Side-chain choices in a minibinder against an archaeal peptidase S26 domain

The surface covered by this binder was made mostly of loops, along with one short helix, and it mixed aromatic rings and prolines with polar and acidic groups. It belonged to a peptidase S26 domain-containing protein from Archaea. Every effect here rests on a model's assessment of a predicted interface, so structures and outcomes alike were computed, not measured.

The target had this sequence: MQRFIAVISGDSMWPTYNDGDRITCTASHDALRVGSIVVFEHPFHSGLNVIKRVASMDETTVFVEGDQPDPTSSDDSHNFGSILRTSILGVAVEDSTDE

The starting design, an 85-residue minibinder, had this one: QNYRDYSKEEILDLLKKEGLDVEERLKELIVLFSRPYIDKLGDVWVNYTFKLVFKDGSVQYVVLQIEVDKETGAIRRVILIEYNQ

In silico complex, binder last:
Amino acid sequence: MQRFIAVISGDSMWPTYNDGDRITCTASHDALRVGSIVVFEHPFHSGLNVIKRVASMDETTVFVEGDQPDPTSSDDSHNFGSILRTSILGVAVEDSTDE
Amino acid sequence: QNYRDYSKEEILDLLKKEGLDVEERLKELIVLFSRPYIDKLGDVWVNYTFKLVFKDGSVQYVVLQIEVDKETGAIRRVILIEYNQ
């Protein structure tokens, strides 16, 4: 099971995440559903990884948006449309403290 | 939801107002994506992603986020995002 840490940059997921937060992600799509938090490569900015919430999805695509209520603070599917499910690099794992 | 599509000329004027004057270099402006939506506060937006193809063959992707007055449709705010190649 591959896991990695995403480090939040900016405030597009405020108040859920703050700049600098460290979020554990899995490369597995097994838990992917509406409401999941996903990491993907920006479709128009090569090498830029972004983190957003799945607002809706179908069999092949997801529509993503930031949690930040100010839409000028989130570059998401309202700007670039839905992304392919296969382009998702990781899904945030439950942030439960049950260790 | 009092919004409309903008002409190429209007888009180029908005880009210029936001600091991106491409008119002389531009070969083609392609709308890749446009989406009106209503945010959580009830404010109305029309967002665009453009592919700008320049005469020298280079390409730039840009986004305009356009907030409009929901009753009149007048533009209230424009945000430009430029992507690096």

The binder laid a four-stranded sheet across the site. Its Thr49, Tyr61 and Tyr83 gathered around target Phe44, its Asn47 and Gln65 hydrogen-bonded to Asn79 in the target's helix, and its Trp45 rested on target Pro71 and Thr72. Each variant added one mutation to the best design so far and was compared with it.

We begin on the binder's fourth strand with Y83F, which weakened predicted binding. Tyr83 had lain against target His42, Phe44 and Asp75, hydrogen-bonding to His42 and Asp75. Phenylalanine lacked those bonds and sat against target His45, Leu48 and Asp75. The missing hydroxyl was the likely cost, and the starting design stayed in place.

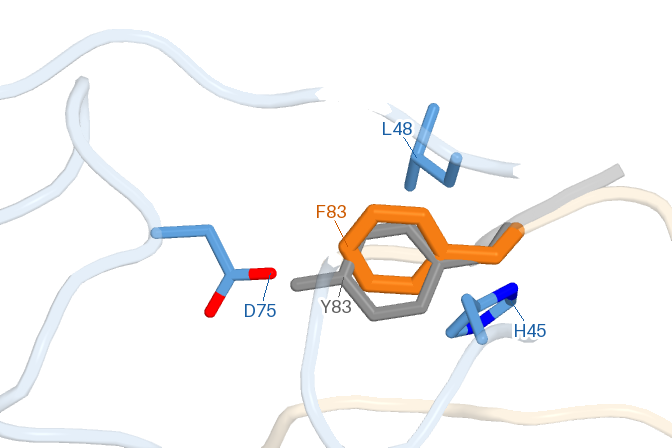
Y83F, with the old binder laid onto the new pose, shows the old side chain in gray, the new one in orange, and target His45, Leu48 and Asp75 in blue. Dashes in these pictures mark polar contacts in a single prediction; some don't hold up in repeat predictions, and the text doesn't count them.

T49L, on the second strand, outperformed the starting design in silico by a wide margin. Threonine had touched target Phe44 and hydrogen-bonded to the backbone of target Asn79. Leucine kept only the Phe44 contact, and binder Phe33 came away from target Phe80. A nonpolar side chain is a reasonable neighbor for an aromatic ring, but these contacts did not explain so large a gain. This variant became the best design so far.

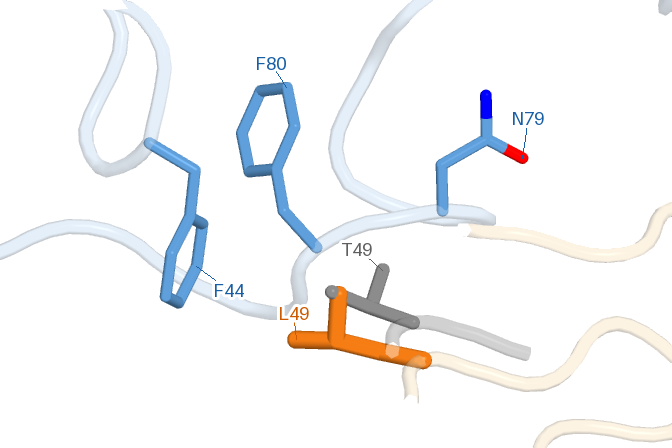
T49L is shown with target Phe44, Asn79 and Phe80.

N84H, in the binder's C-terminal tail, was predicted to impair binding severely. Asparagine had rested against target His45. With histidine there, the model could not place the binder reliably, leaving no new contacts to interpret. The ring may have been too bulky for that spot, but this is only an inference. Asn84 was kept.

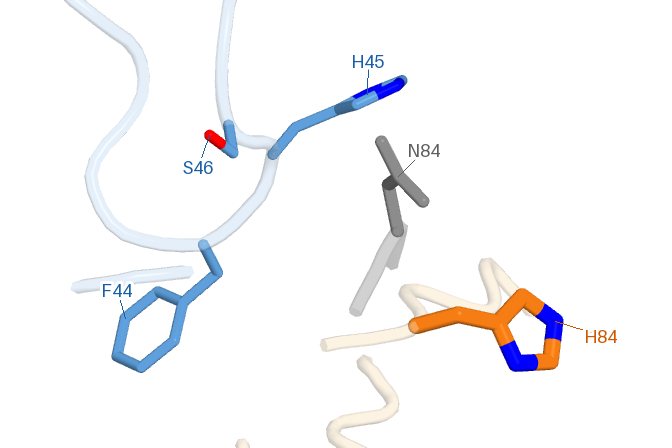
N84H, with the variant laid onto the earlier design's pose, appears beside target Phe44, His45 and Ser46.

Back on the second strand, L49S left predicted binding about the same. Serine, like leucine, touched target Phe44. Binder Phe33 regained target Phe80 and binder Val63 reached Phe44, while the binder's Arg35, Tyr83 and Asn84 lost packing against target His78, Asp75 and His45, respectively. Since a small polar residue matched leucine, hydrophobicity alone could not account for the earlier gain. Perhaps threonine's branching close to the backbone had fitted poorly. Leu49 stayed.

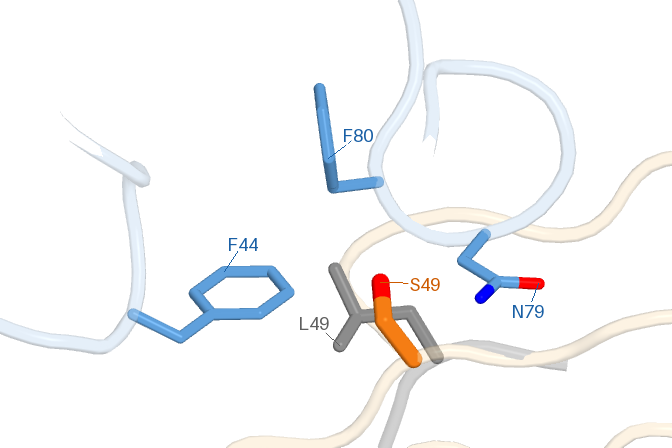
L49S is drawn among target Phe44, Asn79 and Phe80.

With I79H, on the fourth strand, predicted binding grew stronger. Both side chains lay against target Thr72, and the differences appeared around them. Binder Arg77 formed a salt bridge with target Asp70, binder Tyr37 reached target Pro71, and binder Ile81 met target Asp75, although binder Lys40 left target Pro69. The benefit may therefore have been indirect, with histidine letting its neighbors settle against this acidic loop. His79 was carried forward alongside Leu49.

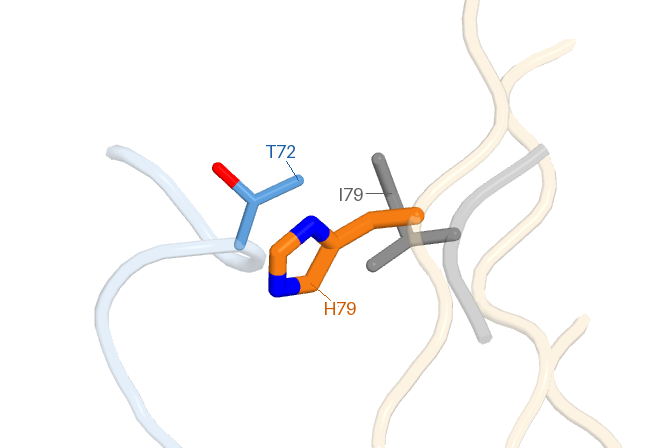
I79H is shown next to target Thr72.

V63T, on the third strand, made no appreciable difference in silico. Threonine has nearly the shape of valine and leaned on target Asn79 as valine had, while binder Lys40 returned to target Pro69. The hydroxyl seemed to be tolerated without adding anything, and valine remained.

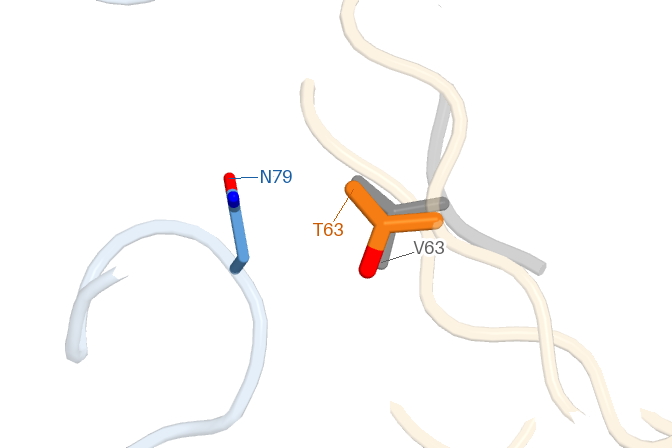
V63T appears with target Asn79.

Y83F, now made in the design carrying Leu49 and His79, again underperformed in silico and was set aside. This time the ring kept tyrosine's contacts with target His42, Phe44 and Asp75 and added His45, but the hydrogen bond to Asp75 was gone. With the packing preserved, this comparison pointed more directly to the hydroxyl, a good hydrogen-bond donor for a carboxylate.

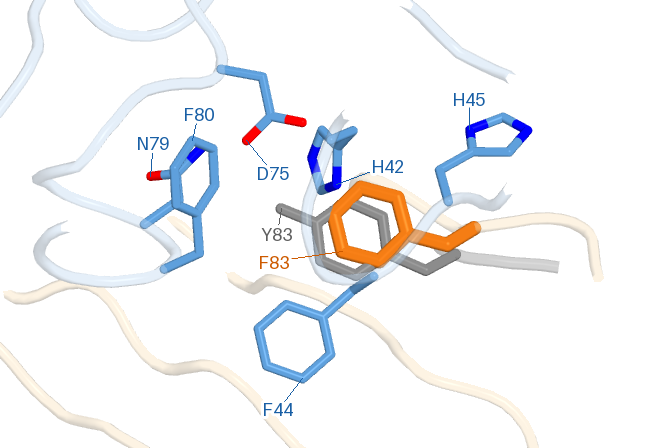
Y83F is surrounded by target His42, Phe44, His45, Asp75, Asn79 and Phe80.

V63Q was predicted to destabilize the complex. Glutamine kept valine's contact with target Asn79 and even added a hydrogen bond to its backbone. However, binder Gln65 stopped packing against Asn79, binder Lys40 lost a hydrogen bond to the backbone of target Gly66, and binder Leu41 parted from target Pro69. The longer side chain plausibly crowded an occupied site, costing more than its new bond repaid. The binder kept Val63.

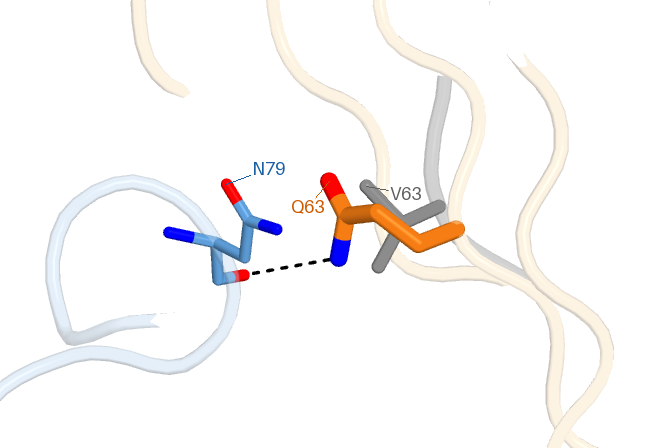
V63Q is drawn beside target Asn79.

The tail mutation N84S was neutral by the model and was not adopted. In the best design so far, asparagine only grazed target His45, and serine similarly brushed target Phe44 and His45. Together with the histidine variant, this suggested a position that contributed little but could not readily take a bulky ring.

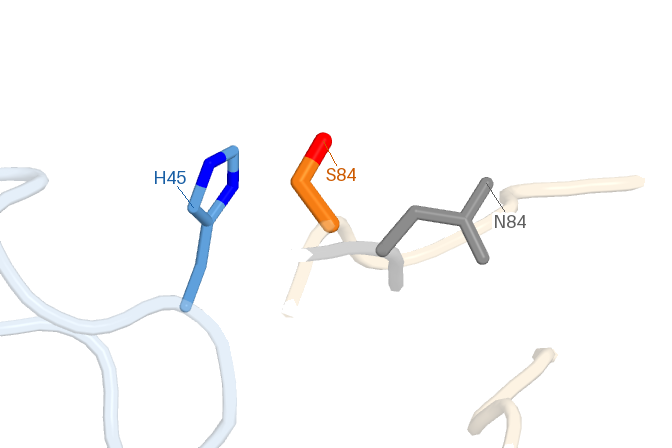
N84S is shown near target His45.

After V63S, the binder was about as likely to bind as before, by the model. Serine touched target Asn79, as valine had, and also hydrogen-bonded to it, but binder Asn47 lost its own bond to that residue. The binder's Lys40 and Leu49 gained contact with target Pro69 and Phe80, while its Phe33 and Arg35 lost packing against target Asn79 and His78. These exchanges apparently canceled, so valine was retained.

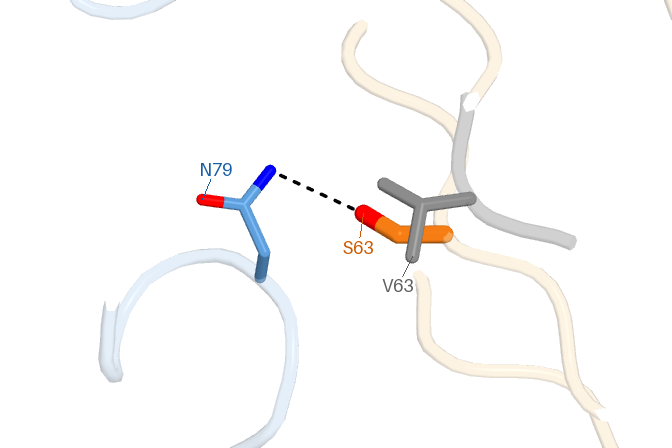
V63S is pictured with target Asn79.

Y83W, on the fourth strand, gave weaker predicted binding. Tryptophan preserved tyrosine's packing partners and a hydrogen bond to target Asp75, and it extended to target Asn79 and Phe80. Meanwhile, binder Gln65 lost its packing against Asn79, as it had with V63Q. The larger ring may have intruded on the arrangement around that asparagine, so touching more of the target was no advantage. Tyr83 stayed.

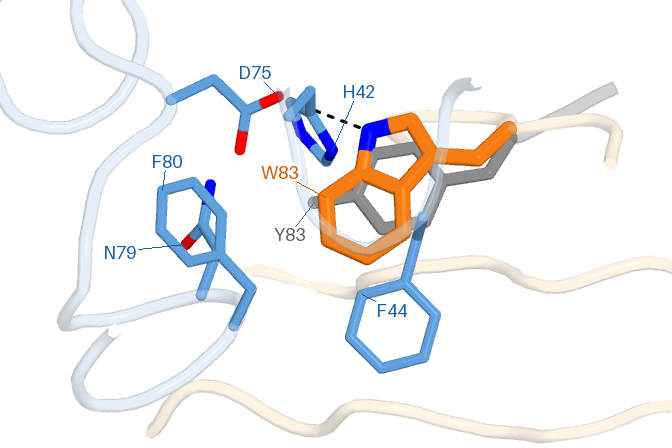
Y83W is set among target His42, Phe44, Asp75, Asn79 and Phe80.

In the loop between the binder's first two strands, L41F had essentially no effect on predicted binding. Phenylalanine took over leucine's contact with target Pro69, and binder Lys40 traded its bond to the backbone of target Gly66 for contact with Pro69. Aromatic rings often sit well on proline, but no benefit showed here, and leucine was kept.

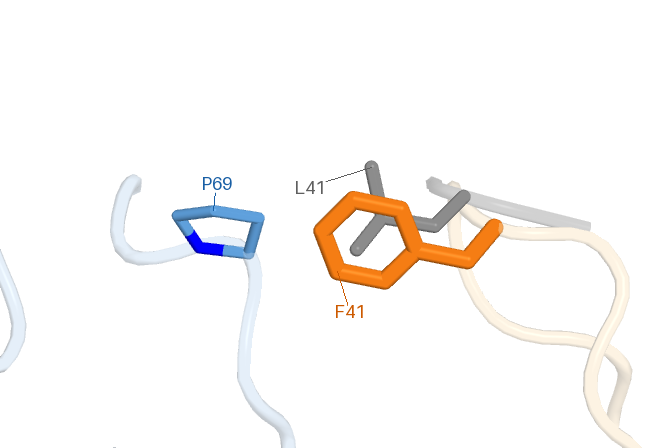
L41F appears beside target Pro69.

Y37R, on the first strand, performed on a par with the best design so far in silico and was not carried forward. Arginine lay against target Pro71 and His78 just as tyrosine had, perhaps because its long chain offered a comparable surface. Binder Lys40 again swapped its bond with target Gly66 for contact with target Pro69, which binder Leu41 no longer touched.

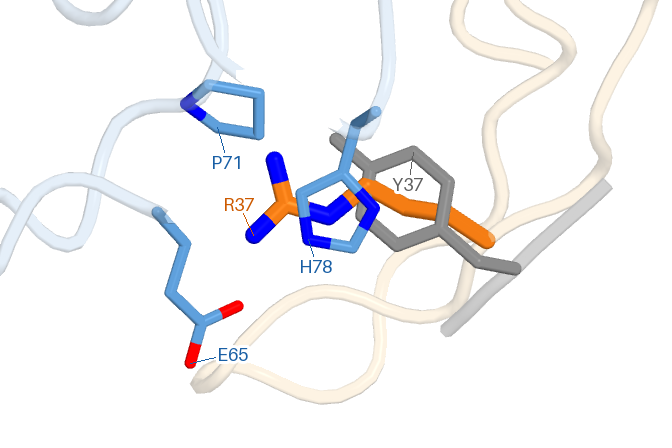
Y37R is shown with target Glu65, Pro71 and His78.

The loop mutation L41A left the predicted stability of the complex about unchanged. Alanine gave up leucine's contact with target Pro69 and found no consistent partner, and binder Lys40 lost its bond to target Gly66. Since alanine, leucine and phenylalanine all fared alike, this position probably carried little of the interface. Leu41 remained.

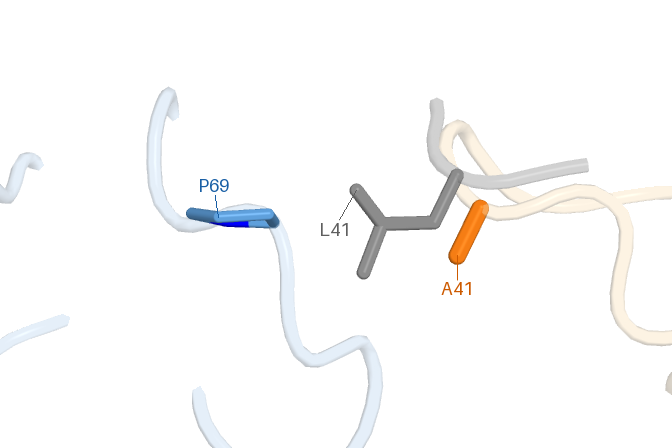
L41A is drawn near target Pro69.

At the binder's C-terminus, Q85S neither strengthened nor weakened predicted binding noticeably. Glutamine had hydrogen-bonded to the backbone of target Phe44, whereas serine only skimmed that residue, and binder Leu41 slipped off target Pro69. Chain ends tend to be mobile, which may be why the bond counted for so little. Gln85 was retained.

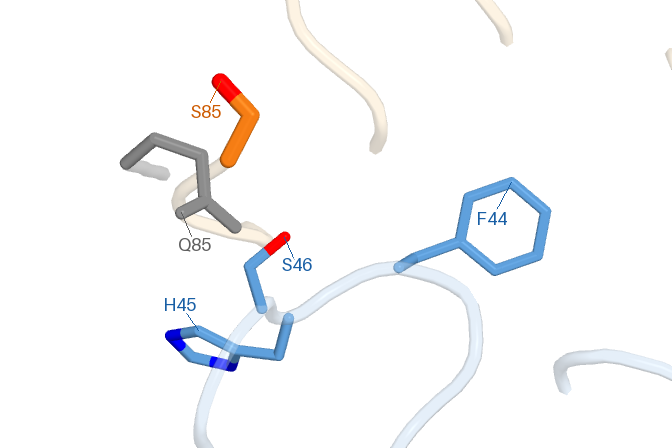
Q85S appears alongside target Phe44, His45 and Ser46.

Y83Q made the binder less likely to bind, by the model. Glutamine hydrogen-bonded to target His42 and Asp75 and touched Phe44, but it lacked tyrosine's packing against His42 and Asp75. Binder Leu41 also lost target Pro69. Taken with phenylalanine and tryptophan, this suggested that the site preferred a ring and a hydrogen-bond donor together, within a limited size. Tyrosine met that description and was kept.

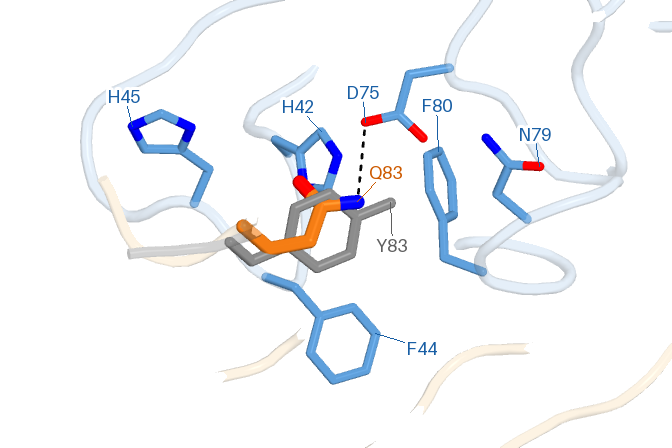
Y83Q is shown amid target His42, Phe44, His45, Asp75, Asn79 and Phe80.

R35N, on the first strand, was predicted to improve binding. Arginine had stretched across target Phe63 and His78 and hydrogen-bonded to His78. Asparagine gave up that packing and bonded to the backbone of His78 instead. A short amide loses less freedom than a long arginine when held in place, which may explain the gain, though removing the charge could also have mattered. Asn35 was carried forward.

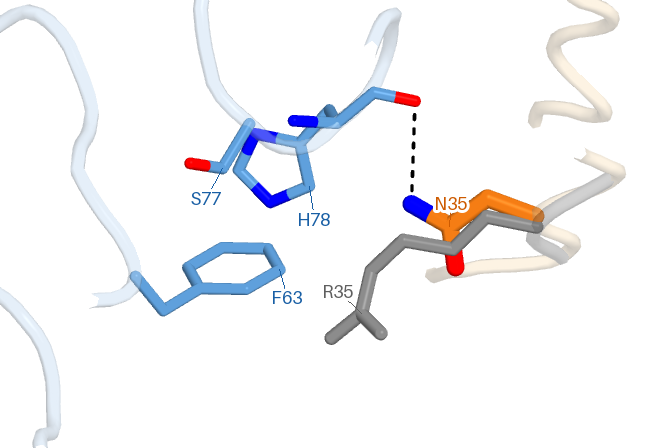
R35N is pictured with target Phe63, Ser77 and His78.

The best design overall thus combined T49L, I79H and R35N. Its predicted binding was far stronger than that of the starting design, and its interface was modelled with confidence.

Its sequence was: QNYRDYSKEEILDLLKKEGLDVEERLKELIVLFSNPYIDKLGDVWVNYLFKLVFKDGSVQYVVLQIEVDKETGAIRRVHLIEYNQ

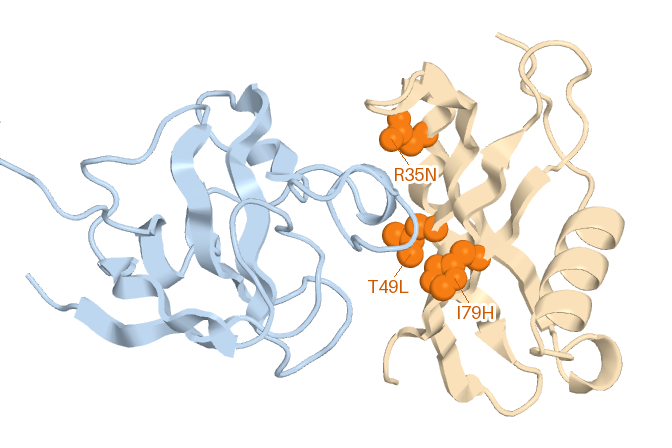
The whole final complex shows the target in pale blue and the binder in pale orange, with the side chains that differ from the start as orange spheres.

So what did this target want from a binder? Beside target His42, Phe44 and Asp75, the predictions favored tyrosine at binder position 83, with both its ring and its hydroxyl. Against target Phe44 they favored leucine or serine over threonine at position 49. They also preferred histidine at binder position 79, next to target Thr72, and a short amide at position 35 to meet the backbone of target His78. Binder position 63 did best with a compact side chain, whether valine, threonine or serine, next to target Asn79. The binder's Phe33, Trp45, Asn47, Tyr61, Gln65 and Arg77 also lined the modelled interface, but they were never mutated, so their individual worth is unknown.

Binder positions 37, 41 and 85 tolerated the replacements tried. The predictions argued most strongly against threonine at binder position 49 and histidine at 84, and also against glutamine at 63 and phenylalanine, tryptophan or glutamine at 83. Around target Asn79 in particular, they favored leaving room for neighboring side chains over adding bulk for an extra contact.